# Tuning a minibinder against a DUF559 protein

The target was a DUF559 domain-containing protein from Streptococcaceae, or possibly one domain of it: MNEISLSSSLLDIEEFNSDKEIEIFISFLNGSYEYGYKDKMFYSIFNSFLGIKPPPTFKDTKHEKAFSLLYPYLEKQVAFGTGKGGYKEWGVKKFTVDFYNKKTNTIYEIDGASHFTEIGRLKDEYRDGLLHLLHGVNTVRISNKEVEMMLLERIRKVGVENFEINQ

The starting binder was an 83-residue miniprotein: MIVSVIKYIKMLLRDEEVKKKFYKAVLTILDDSSDEEIIEKFMKVAKKFPNDPGAKKALEVLEAVKNGDEEVERKVEEAVEAL

Structure prediction before any mutation:
């Protein structure tokens, strides 16, 4: 347990109900837990989306990877065009988004930092608005801390007794 | 100030084609863009829509800010702060 430390997590120890809960959480967050190998509940959730490609690669950021494991049916790194003449007029040709749900026409962006420059935040807001105007998509921005809370909630929904971390 | 001006202009726009042009202009702002460069970029966009009420108002605001009109600058800041 102690070799798996909370230093990589944005949650305080008080958020967890047990040491086993911490172990499972940190194993998923750090990518050391093999999804679908011995975890029947997560593997069952993955299999319920028959036709979904193999589990996402672990090349993404830690929190993007965790989010992809929580929602394996979401399309990753989807490109949206800026419309005719966008690049020539404004130098912006396309946007690549973190995750996309085609059924709800919703983009999910995992924001790694809570604060950037004021202009940077405005550019994010205007990007979301432009994508909405051009493609009718809605953007949901999710912080790294929110991803961690989602992961913890999923572990609790499954129940720690259903994870094969002791054996 | 320039952040407040950009936010205020967004509040003035109603027409979707006008919005698209202004939104694209925001996305082309470079990290080292000066306030004057940003204002000029937005003024160029506004001039493309001389008959759109939102773009006309945006141009008036941009010209006033460019000329240092402190009353307009104050009203812009107040409007943006009243979230």

The site centered on a target helix carrying L122, K123, Y126, L130 and L133, with E89, W90 and F95 nearby. The binder met it mainly through its first two helices. Every structure and binding effect described here was computed, not measured.

Each candidate changed the best binder so far, called the parent sequence, and was compared with it.

## 1. K24→E

Binder K24, in helix 2, lay against target W90 and L130. Following K24→E, predicted affinity decreased. No reliable pose emerged, but a short, negatively charged side chain may suit these nonpolar neighbors poorly.

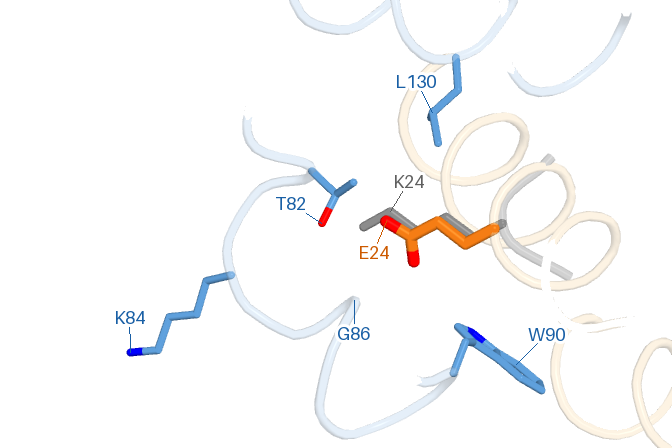
K24→E near target W90 and L130, with the old side chain gray, the new one orange and target residues blue. Only one of the repeated predictions is pictured each time, with dashes for its possible hydrogen bonds; the description keeps to bonds found in a majority of the models.

## 2. K20→R

Binder K20, also in helix 2, touched target L130, L133 and L134. As a result of K20→R, predicted affinity was lost. The arginine's position was uncertain, though its broad, charged tip is plausibly awkward among three leucines.

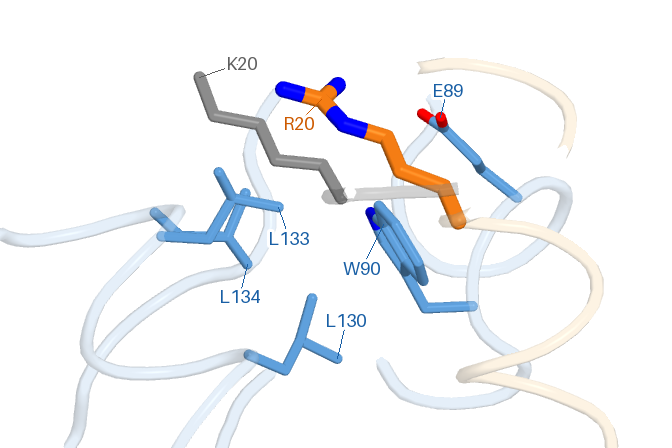
K20→R with target L130, L133 and L134.

## 3. K20→I

The same lysine, facing the target's three leucines, became isoleucine. This change helped predicted binding and entered the parent sequence. I20 kept all three contacts, so the benefit probably came from chemistry: isoleucine can cover a greasy patch without drawing a charge away from water, as lysine or arginine would.

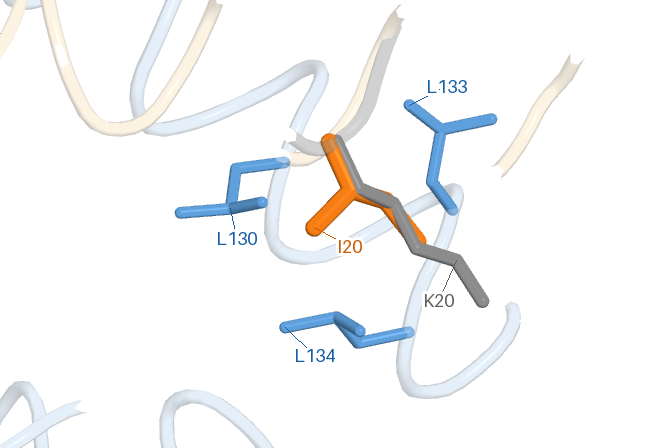
K20→I beside target L130, L133 and L134.

## 4. K10→L

Binder K10, in helix 1, rested on target Y126. When modeled, K10→L appeared to impair binding severely, and the complex was left uncertain. The contacts do not explain this, since the starting design's salt bridge from K10 to target E125 was already absent in the parent sequence.

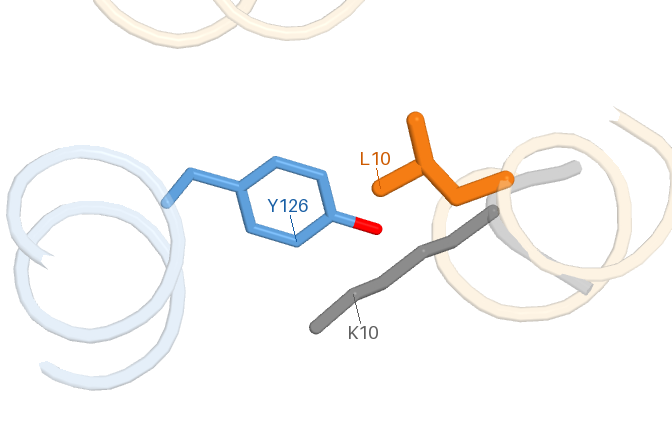
K10→L near target Y126, overlaid on the earlier pose.

## 5. K24→I

In the parent sequence, K24 touched target W90 and L130 and hydrogen-bonded to the backbone of T82. Once K24→I was made, the predicted interaction was undermined.

I24 still met W90 and L130, but the hydrogen bond disappeared, as did binder V26's contact with target K123. Isoleucine apparently gave up a polar anchor without reaching any new surface.

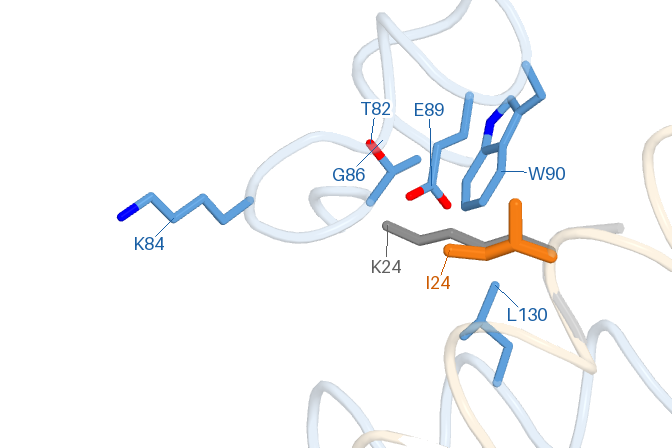
K24→I among target T82, W90 and L130.

## 6. K10→L + K24→F

Two binder lysines changed together: K10, on target Y126, and K24, which met target T82, W90 and L130. Predicted affinity increased, and both changes were carried forward.

L10 stayed on Y126, while F24 reached target T82, G86, W90, F95 and L130. Binder A25 gained contact with target W90, and binder V26 with target L122. Meanwhile, binder I6 lost its packing and backbone hydrogen bond with Y126, and binder K19 left target L133.

Because K10→L alone had fared badly in the same parent sequence, the rescue points to F24. Its ring probably filled an aromatic hollow well enough to repay the lysine's lost hydrogen bond. Whether L10 helped in this setting remained unknown.

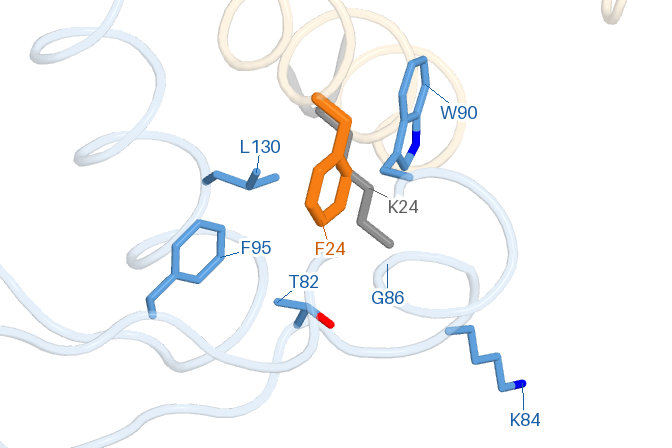
K24→F among target T82, G86, W90, F95 and L130.

## 7. K21→F

Binder K21 formed a salt bridge with target E89. With K21→F, much predicted affinity was lost. The binder could not be placed reliably, but phenylalanine cannot pair with an acid, so the missing charge is a likely cause.

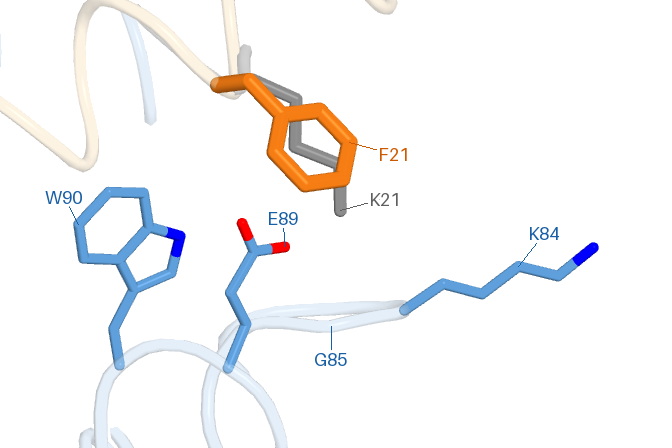
K21→F near target E89 and W90, overlaid on the earlier pose.

## 8. V3→N + F24→I

Binder V3 touched target E118, I119 and L122, while binder F24 sat by target W90 and F95. These changes hurt predicted binding badly and gave no dependable structure. One made a nonpolar contact polar and the other removed a well-connected ring, so either could have been responsible.

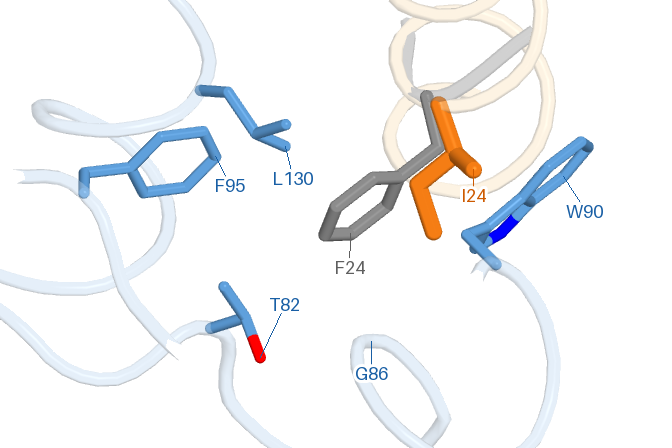
F24→I near target W90, F95 and L130, overlaid on the earlier pose.

## 9. L10→F

Binder L10 leaned on target Y126. In the model, L10→F appeared to leave binding about the same, and the parent sequence kept leucine. F10 also touched only Y126, suggesting that the larger side chain found nothing more to grip.

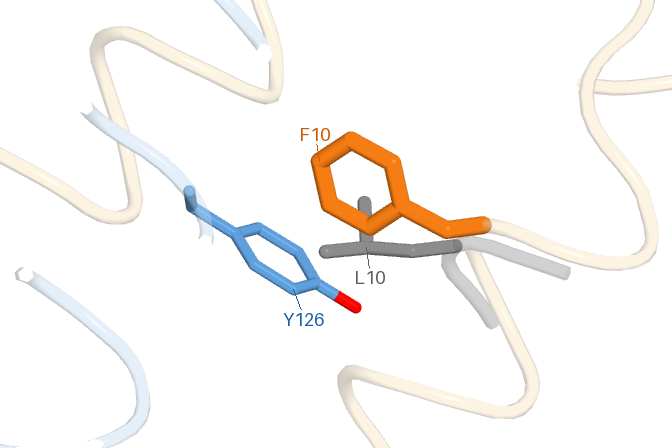
L10→F beside target Y126.

## 10. I29→F

Binder I29, in the loop after helix 2, made a backbone hydrogen bond to target K123. Once it became phenylalanine, the predicted interaction was greatly weakened, with no trustworthy pose. A backbone bond does not directly depend on the side chain, but the ring may have disturbed the loop that positioned it.

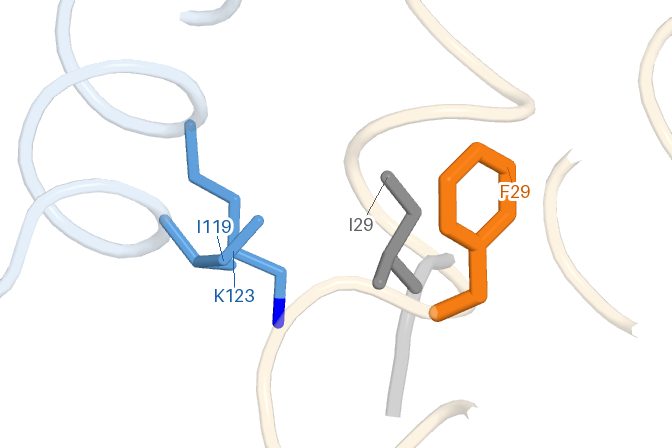
I29→F near target I119 and K123, overlaid on the earlier pose.

## 11. F24→K + D31→S

Binder F24 nestled against target W90, F95 and their neighbors, whereas binder D31 only grazed target K123. Following these changes, predicted affinity decreased sharply, and the binding geometry was unclear. Losing the ring is a plausible cause, as it recreated candidate 4's pairing of L10 with K24, though D31→S may have contributed.

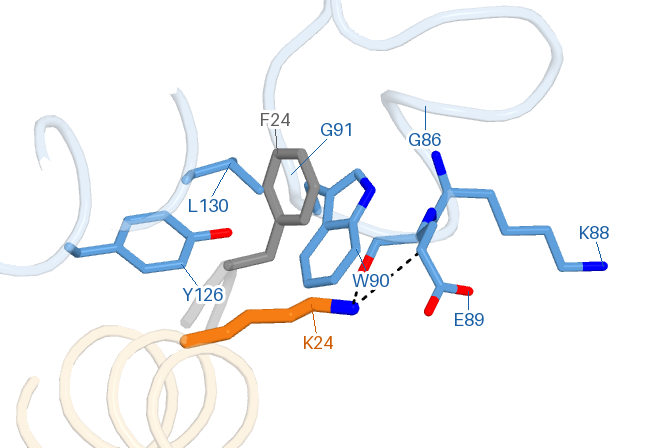
F24→K with target G86, W90 and L130.

## 12. I6→V + Y23→V

Binder I6 touched target L122, and binder Y23 spanned target Y126, G129, L130 and L133. As a result of shrinking both to valine, a large amount of predicted affinity was lost. No convincing pose remained. Glycine leaves room on a helix surface that a ring can cover and valine probably cannot, but neither change was tested alone.

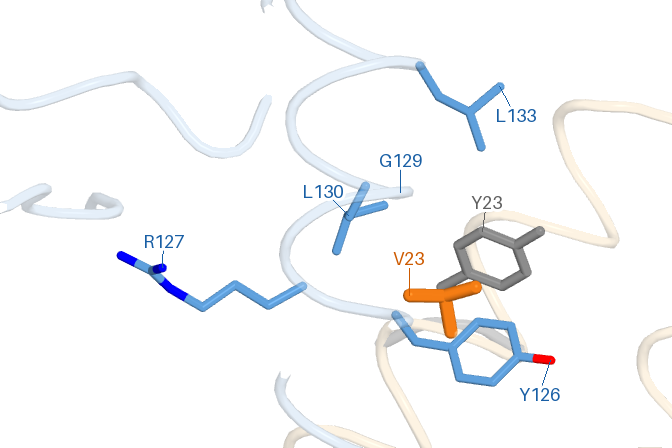
Y23→V near target Y126, G129, L130 and L133, overlaid on the earlier pose.

## 13. L10→A + Y23→F

Binder L10 and Y23 both touched target Y126, with Y23 extending along the helix to L133. The pair of changes greatly hurt predicted binding and left the placement in doubt. Alanine may have been too short to reach Y126, or the hydroxyl of Y23 may have mattered, although no hydrogen bond to the target had been seen for it.

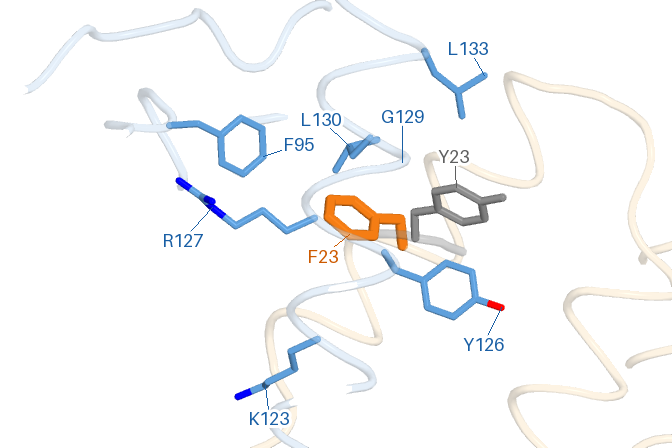
Y23→F near target Y126, G129 and L133, overlaid on the earlier pose.

## 14. L10→I + E16→Y

Binder L10 contacted target Y126, and binder E16 lay against target L133. Modeled together, these changes appeared to impair binding severely, yielding no reliable complex. Both replacements could in principle pack on such partners, so the contacts offer no clear explanation.

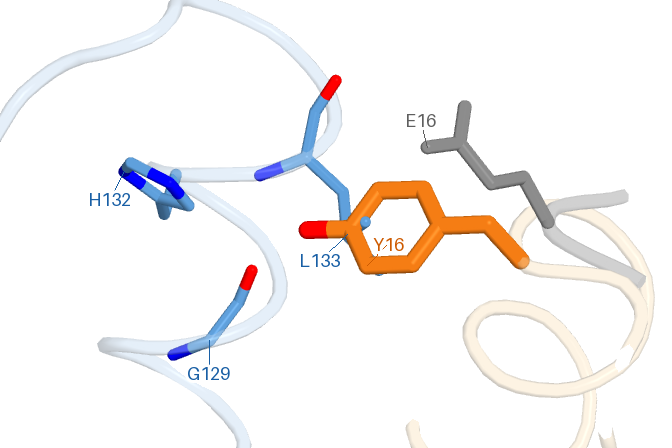
E16→Y near target G129, H132 and L133, overlaid on the earlier pose.

## 15. Y23→W + D31→N

Binder Y23 covered the target helix around G129, and binder D31 brushed target K123. Once both were changed, the predicted interaction was badly undermined, and the new contacts could not be established. Tryptophan may have been too bulky, or asparagine may have removed a useful attraction to K123.

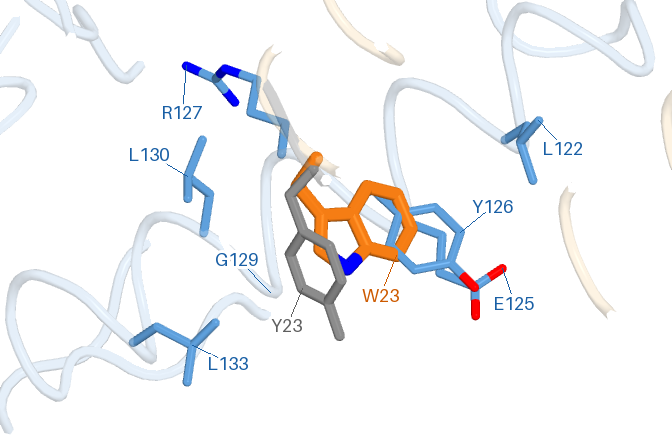
Y23→W near target Y126, G129, L130 and L133, overlaid on the earlier pose.

## 16. K7→L

Binder K7, in helix 1, lay against target L122. Following K7→L, predicted affinity fell steeply, with no well-defined pose. That contact does not explain the result, since two leucines would ordinarily pack well.

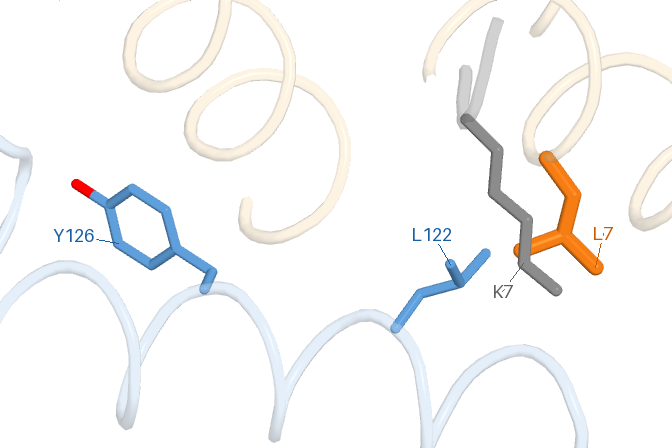
K7→L with target L122 and Y126.

## 17. L27→Y

Binder L27, near the end of helix 2, touched target F95, K123 and R127. As a result of L27→Y, predicted affinity was gained, and the change was kept.

Y27 retained F95 and R127 and traded K123 for target V92. Binder D31 now formed a salt bridge with K123, while binder V26 lost contact with that lysine and binder I20 with target L130. The ring's longer reach and the new charge pair may both have helped.

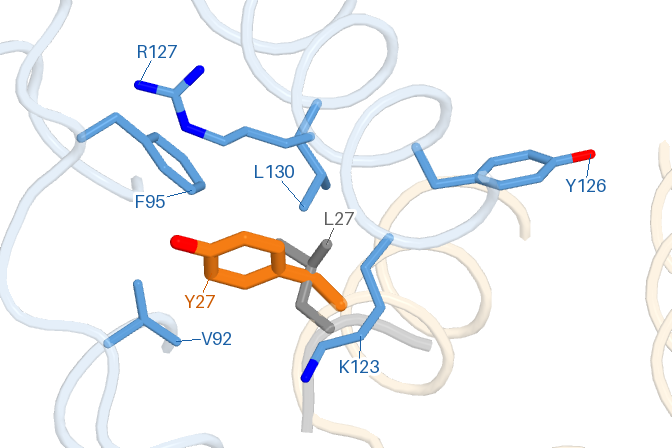
L27→Y among target V92, F95, K123 and R127.

## What this target wants

Candidate 17 was the best design, carrying K10→L + K20→I + K24→F + L27→Y, and was predicted to bind far better than the start.

Its sequence was: MIVSVIKYILMLLRDEEVKIKFYFAVYTILDDSSDEEIIEKFMKVAKKFPNDPGAKKALEVLEAVKNGDEEVERKVEEAVEAL

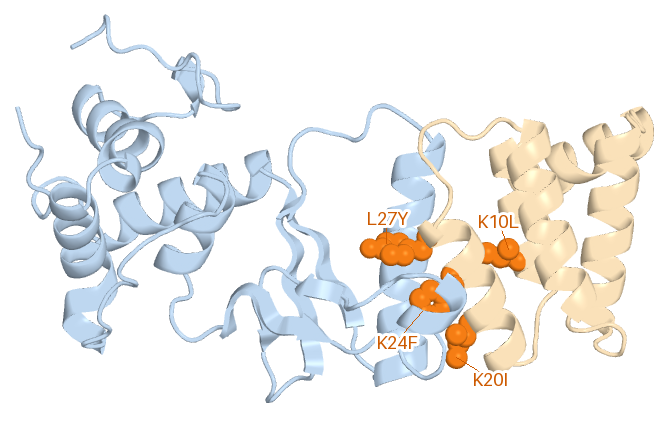
The final complex, with the target pale blue, the binder pale orange and side chains that differ from the start as orange spheres.

In this confidently modeled complex, binder helix 2 carried most of the interface. The predictions favored isoleucine at 20 against target L133 and L134, phenylalanine at 24 among target W90, V92, F95 and L130, and tyrosine at 27 beside target F95 and R127. They also favored keeping binder Y23 over target G129, although it was only ever replaced alongside another change.

In helix 1, binder V3, I6 and K7 gathered around target L122, and with F24 present, either leucine or phenylalanine at 10 served against target Y126. Polar contacts completed the interface: binder K21 and K48 paired with target E89, while binder D31 and the I29 backbone held target K123.

The predictions argued against charged side chains at 20, glutamate or isoleucine at 24, and phenylalanine at 29. They also discouraged adding hydrophobic residues indiscriminately, as at 7 and 21. What they favored was nonpolar side chains shaped to the target's leucine and aromatic patches, with the surrounding salt bridges left intact.